The binder covers a surface of the target where β-strands meet loops and the edge of a helix, mixing hydrophobic side chains with charged ones. The target is a RelE/StbE family mRNA interferase toxin from an Epsilonproteobacteria type II toxin-antitoxin system, and the binder is a nanobody. All structures and binding effects here are computed predictions, not experimental measurements.

Target sequence: MLDIAIHKTFTKDVKKAKLNPTNSAKLFMYISLLLNGEELPSQSKDHDLTGTYQDTREFHISGDLLVVYRIEENTLELLRLGTHSQLFK

Starting nanobody: QLQLVESGGGLVQAGGSMRLSCAASGTFDIYRMGWHRQAPGKQRELVARIIEGNIKYDDSVKGRFTISRDNTKNTVYLQMNSLKVEDTAVYYCAAATFEISGGEVIFNYYWGQGTQVTVSS

A model of the two together, with the target as the first chain:
Amino acid sequence: MLDIAIHKTFTKDVKKAKLNPTNSAKLFMYISLLLNGEELPSQSKDHDLTGTYQDTREFHISGDLLVVYRIEENTLELLRLGTHSQLFK
Amino acid sequence: QLQLVESGGGLVQAGGSMRLSCAASGTFDIYRMGWHRQAPGKQRELVARIIEGNIKYDDSVKGRFTISRDNTKNTVYLQMNSLKVEDTAVYYCAAATFEISGGEVIFNYYWGQGTQVTVSS
Repeated sequence: MLDIAIHKTFTKDVKKAKLNPTNSAKLFMYISLLLNGEELPSQSKDHDLTGTYQDTREFHISGDLLVVYRIEENTLELLRLGTHSQLFK
Repeated sequence: QLQLVESGGGLVQAGGSMRLSCAASGTFDIYRMGWHRQAPGKQRELVARIIEGNIKYDDSVKGRFTISRDNTKNTVYLQMNSLKVEDTAVYYCAAATFEISGGEVIFNYYWGQGTQVTVSS
């Protein structure tokens, strides 16, 4: 099972997002799957982000609400949570 | 530009202790701080690092070295106990920030100039 590091940016994003119970459950479930090295369900649309640093990935909780993360040094790093426009302006 | 200043290196006898410090200048949101070392003729290797309270050590220093971070000062410390001749190296402070730009996550890594630690038998 991976270690976890929750970035301050992610903590702030979660607080601002005011996730409803359904989205909170998906977030916890998807984090649990990643910690155990398991694949996310197809509906999460988990995929690599493109560009210079291809070690980052994103998955969707619902609609345009997504999580940006990285796995490095046996550690799951949670970086950001928000809509595509909020994160990638 | 983020700058890292190491201090605390020097000469110590085997079995002794030493504490390294590294202060980051500027107003950056630093998610990772840590230490690497490079012995003569070897590649630079991770010693220890902290990411938001998550700590990882190289196996060769577990139980002997302790990394800690003072978030109010953006300063990382490495307490080195039970030093061995094999610990002789230049120790480099490292820090990282990240940003999101143009649909990409970009990680920026910064290094100090290094401080020599010499462990004599």

Numbering is sequential along each chain, without an antibody scheme. Each step mutates the reference, the best binder so far.

## Step 1

Problem: Binder R49 bonds to target E73 and T75, and Y109 to target R70. Binder I100 rests on target F88, and D29 grazes target T9. What happens to binding with D29P+R49K+I100Y+Y109R?

Solution: It likely goes down. No reliable pose emerges, but disturbed polar bonds may contribute.

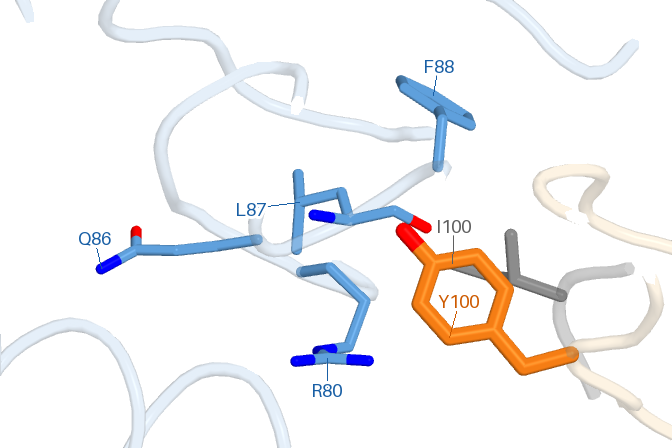
I100Y (old side chain gray, new orange) beside target R80, L87 and F88 (blue). Only one of the repeated predictions is pictured each time, with dashes for its possible hydrogen bonds; some don't hold up in repeat predictions, and the text doesn't count them.

## Step 2

Problem: Binder V105 lies against target T56, and N54 skims target D3, I4, A5 and T75. How does D29T+R49Y+N54R+V105N compare with the reference?

Solution: It probably underperforms. Its placement is uncertain, though tyrosine cannot reproduce R49's salt bridge to target E73.

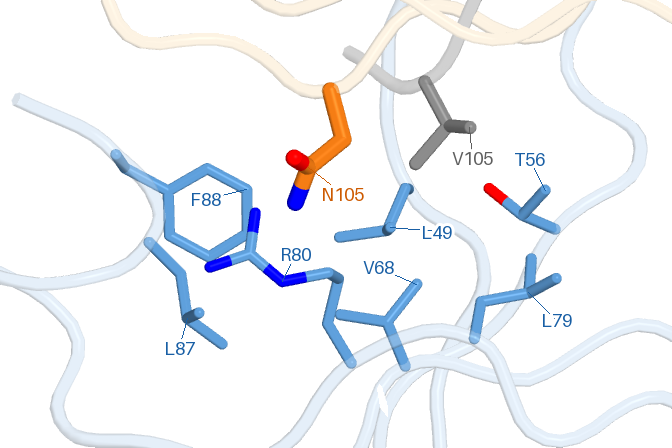
V105N with target L49, T56 and V68.

## Step 3

Problem: Binder F107, in CDR3, contacts target Y53, T56 and R70. What is the verdict on N54V+F107L?

Solution: Unfavorable: binding is predicted to weaken, and the start remains the reference. Losing the aromatic ring may matter, but no dependable structure shows this.

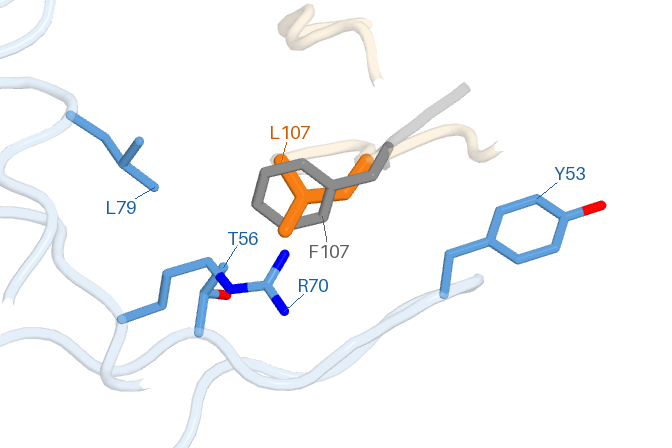
F107L with target Y53, T56 and R70.

## Step 4

Problem: Binder F28 and I106 lack steady contacts, while I100 meets target F88, and F107 target Y53, T56 and R70. What does F28L+I100L+I106L+F107H do to binding?

Solution: It likely goes up, making this the reference. L100 reaches target R80, L87 and F88, L106 brushes target G51 to Y53, and L28 stays unengaged. H107 lies against target T52 and Y53, its backbone hydrogen-bonding to T52.

In CDR1, I30 gains target K8 and T9, Y31 loses target H7 and R70, and R32 trades its salt bridge with target E73 for proximity to target R70. Better CDR3 packing may outweigh these losses.

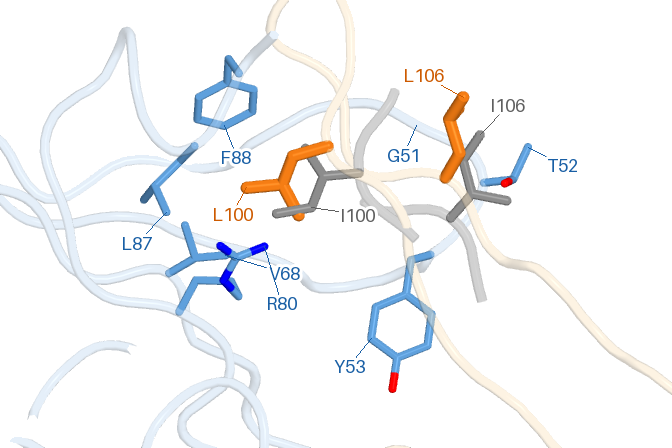
I100L+I106L with target T52, Y53, R80, L87 and F88.

## Step 5

Problem: Binder R32 sits near like-charged target R70, K56 pairs with target D3, and G102 has no steady partner. How does R32T+K56R+G102R fare against the reference?

Solution: It probably outperforms the reference and replaces it. R56 forms a salt bridge with target E73 and hydrogen-bonds to that residue's backbone and to target T75. T32 grazes target H7, while R102 makes no lasting contact. Relieved repulsion and arginine's extra hydrogen-bond donors could both help.

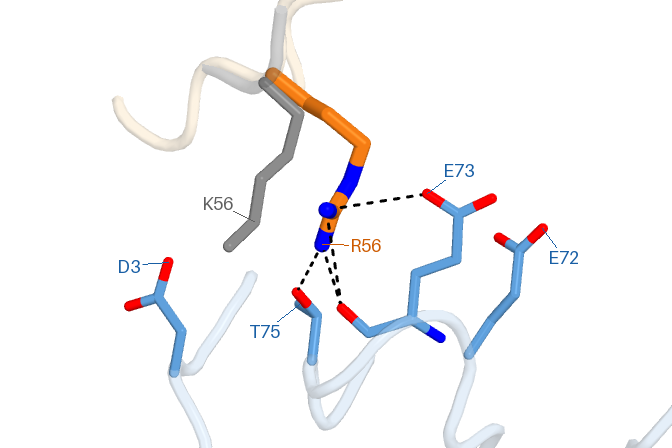
K56R with target D3, E73 and T75.

## Step 6

Problem: Binder R56 holds target E73 and T75, F98 nestles among target H7, T9, Y53, L79 and R80, and G103 skims target L49, T50 and F88. V105 contacts target L49, Y53 and T56, bonding backbone to backbone with target T50, T52 and Y53. What is the verdict on R56L+F98L+G103R+V105I?

Solution: Unfavorable: much weaker predicted binding, with no trustworthy pose. The leucines may sacrifice both a salt bridge and aromatic packing.

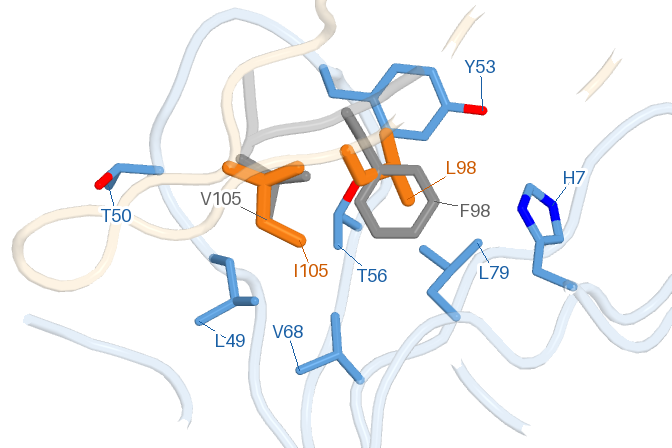
V105I+F98L with target H7, L49, Y53 and L79.

## Step 7

Problem: Binder L100 leans on target R80, L87 and F88, while G103 makes only glancing contact. What happens to binding with L100M+G103I?

Solution: It likely drops sharply. The geometry is unresolved, but CDR3 may need glycine's flexibility or leucine's shape.

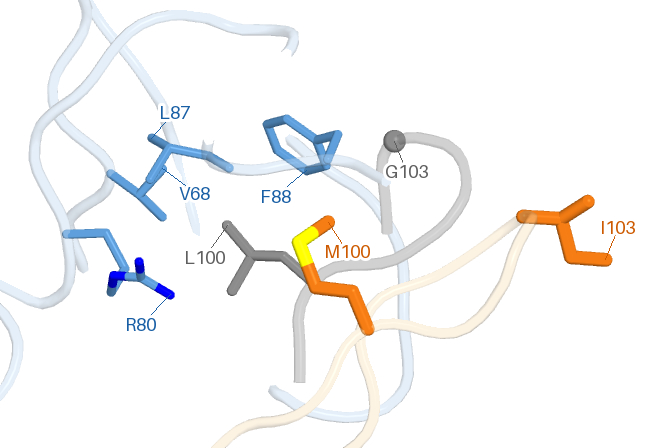
L100M+G103I overlaid on the reference pose, with target R80, L87 and F88.

## Step 8

Problem: Binder L106 brushes target G51 to Y53, and H107 engages target T52 and Y53. How does L106I+H107F compare with the reference?

Solution: It probably underperforms badly, and cannot be placed reliably. Both mutations restore starting residues, and the contacts do not explain so large a loss.

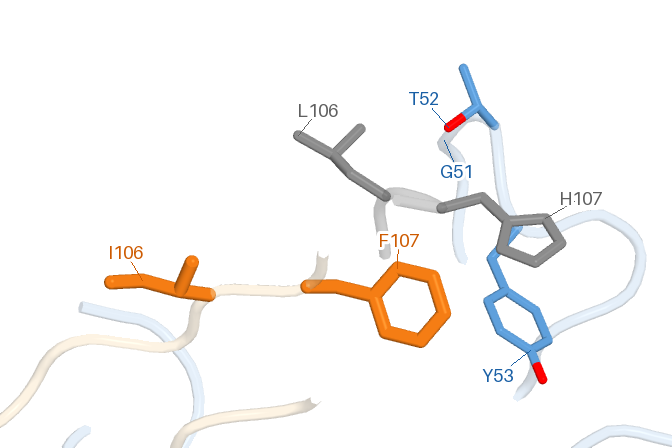
H107F+L106I overlaid on the reference pose, with target G51, T52 and Y53.

## Step 9

Problem: Binder D29 now touches target K8 and forms a salt bridge with target K12, while L100 and L106 sit as before. What is the verdict on D29Q+L100D+L106F?

Solution: Unfavorable: far weaker binding is expected, without a clear pose. Plausible costs are the lost salt bridge and a charge beside hydrophobic target L87 and F88.

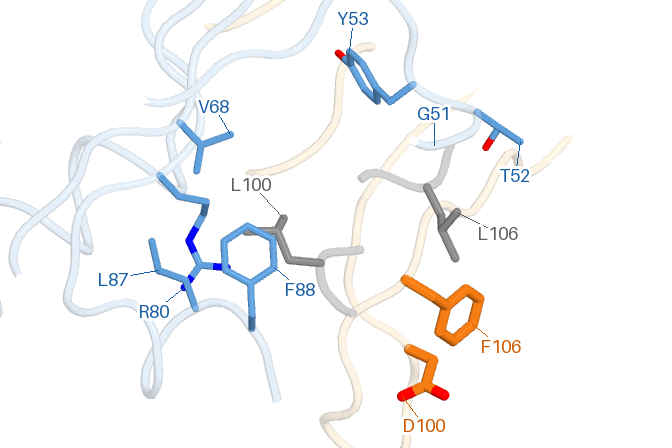
L100D+L106F overlaid on the reference pose, with target Y53, L87 and F88.

## Step 10

Problem: Binder I30 contacts target K8 and T9, and I51, in CDR2, covers target A5, H7 and E77. What does I30T+I51V do to binding?

Solution: It likely falls steeply. No convincing complex emerges, but both mutations trim nonpolar surface, which may loosen packing.

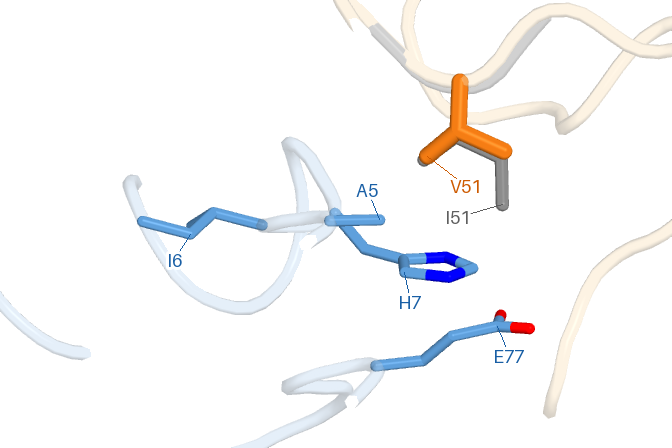
I51V with target A5, H7 and E77.

## Step 11

Problem: Binder S101 grazes target F88 and K89, E104 meets target T50 and G51, and R56 and F98 sit as in step 6. How does R56K+F98L+S101Y+E104I fare against the reference?

Solution: It probably does far worse, and its pose is uncertain. F98L, shared with step 6, is a suspect but is never tested alone.

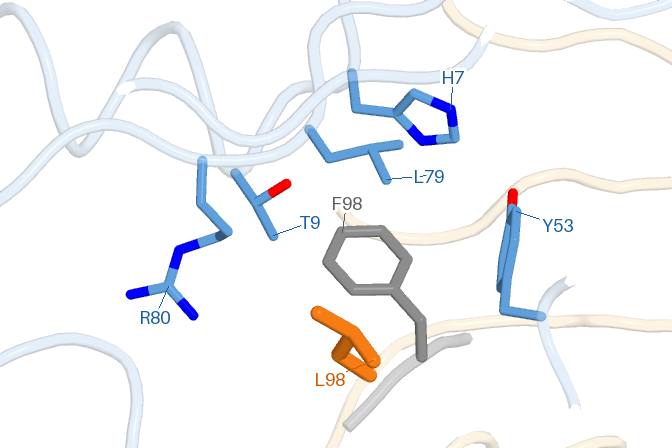
F98L overlaid on the reference pose, with target H7, Y53 and L79.

## Step 12

Problem: Binder V105 and H107 both touch target Y53 and hydrogen-bond to its loop through their backbones. What is the verdict on V105I+H107Y?

Solution: Indifferent: no real change is predicted, so the reference stays. Both positions keep their contacts, though binder L100 loses target R80. Backbone bonding may explain the tolerance, which suggests V105I alone does not account for step 6.

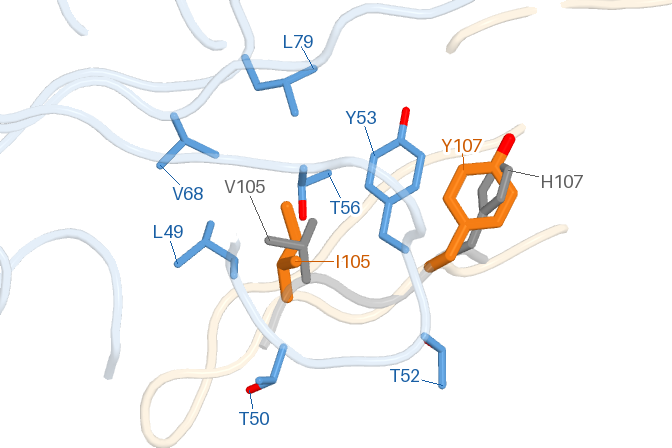
V105I+H107Y with target L49, T52, Y53 and T56.

## Step 13

Problem: Binder D29 pairs with target K12, R49 now only skims target T75, and F98's neighbors include target Y53 and L79. What happens to binding with D29Y+R49D+F98E?

Solution: It likely plunges, leaving no credible pose. Burying a carboxylate in place of a ring could be costly, as could breaking the salt bridge.

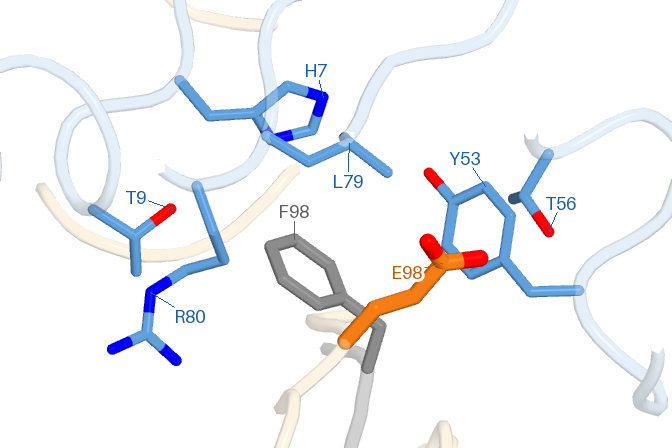
F98E overlaid on the reference pose, with target H7, Y53 and L79.

## Step 14

Problem: Binder F98 touches target H7, T9, Y53, L79 and R80 without hydrogen bonds, and H107 engages target T52 and Y53. How does F98Y+H107A compare with the reference?

Solution: It probably does better, and becomes the reference. Y98 keeps most of that packing and hydrogen-bonds to target T9 and the backbone of target L79. A107 retains the backbone bond to target T52, fitting against it and Y53. The added hydroxyl plausibly helps, though neither mutation is isolated.

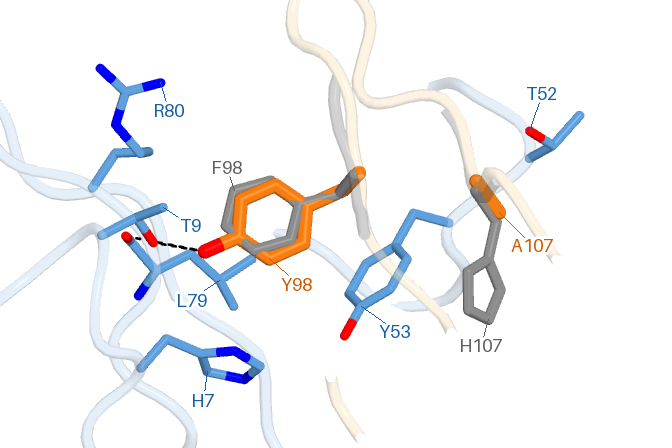
F98Y+H107A with target T9, T52, Y53 and L79.

## Step 15

Problem: Binder T32 grazes target H7, L100 covers target R80, L87 and F88, and V105 and A107 line the target's T50 to Y53 loop. What is the verdict on T32Q+L100P+V105S+A107Y?

Solution: Unfavorable: much weaker modelled binding, with no settled placement. Proline may distort CDR3, and serine offers less hydrophobic surface.

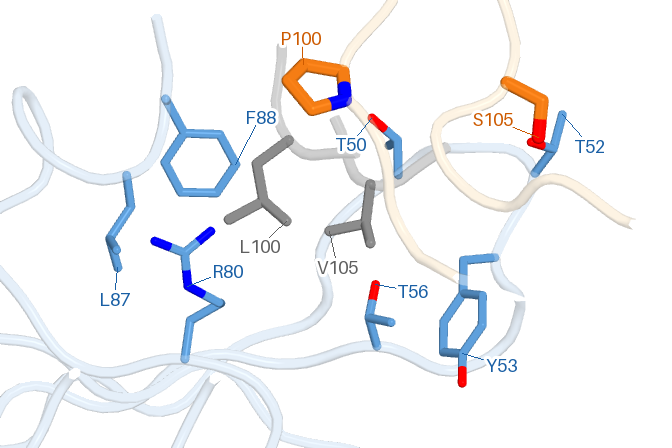
V105S+L100P overlaid on the reference pose, with target Y53, L87 and F88.

## Step 16

Problem: Binder D29 engages target K8 and K12, I30 meets target T9, and R102 brushes target K89. What does D29Y+I30V+R102S do to binding?

Solution: It likely drops a long way. The structure is uncertain, but removing D29's charge may contribute, as in steps 9 and 13.

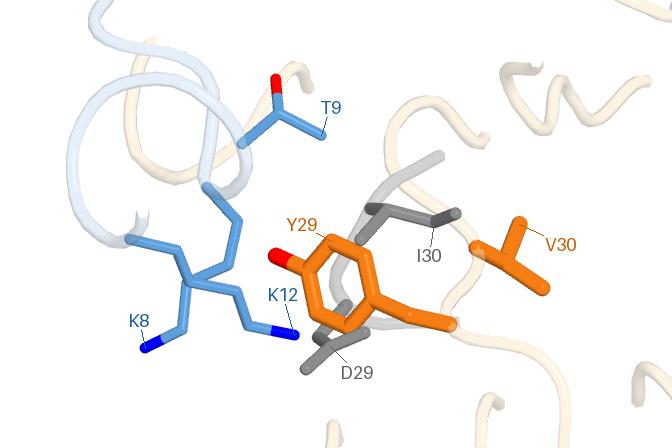
D29Y+I30V overlaid on the reference pose, with target K8, T9 and K12.

## Step 17

Problem: Binder D29 bonds to target K12, Y98 to target T9 and L79, and A107 to target T52, while E104 touches target T50. How does D29W+Y98M+E104S+A107M fare against the reference?

Solution: It probably underperforms by a wide margin. Without a reliable pose, losing Y98's ring and hydroxyl or D29's charge is only a possible explanation.

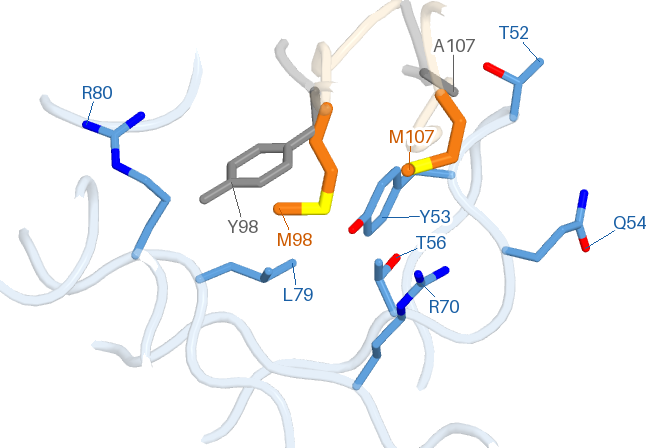
Y98M+A107M overlaid on the reference pose, with target T52, Y53 and L79.

## What the target wants

The step 14 design is best overall, with far better predicted binding than the start and a moderately confident interface. It carries F28L+R32T+K56R+F98Y+I100L+G102R+I106L+F107A.

Final nanobody: QLQLVESGGGLVQAGGSMRLSCAASGTLDIYTMGWHRQAPGKQRELVARIIEGNIRYDDSVKGRFTISRDNTKNTVYLQMNSLKVEDTAVYYCAAATYELSRGEVLANYYWGQGTQVTVSS

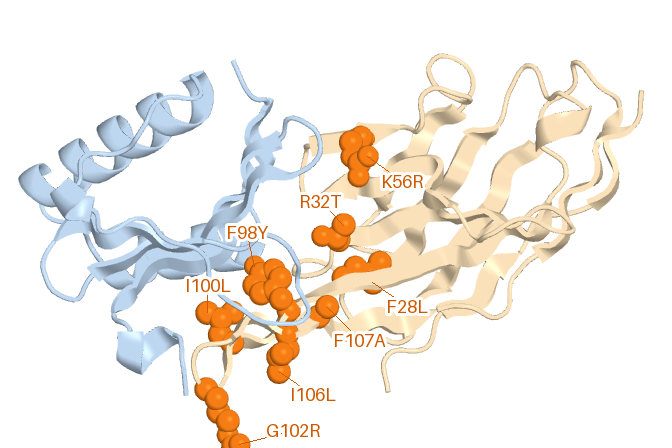
The final complex, with the target pale blue, the binder pale orange and side chains differing from the start as orange spheres.

The predictions favor an interface led by CDR3: tyrosine at 98 for packing and hydrogen bonds, leucine at 100 against target L87 and F88, and valine or isoleucine at 105. Binder positions 105 and 107 hold the target's T50 to Y53 loop through backbone bonds, and alanine suffices at 107.

Around this core, they favor aspartate at 29 facing target K12, isoleucines at 30 and 51, a neutral residue at 32, and asparagine at 54 bonding to target D3 and I4. Arginine at 56 lies beside target E73, though only packing remains there in the final model.

Variants that remove the ring at 98, put charge or proline at 100, or enlarge G103 are predicted to bind much more weakly. Because mutations always come in groups, each preference remains an inference.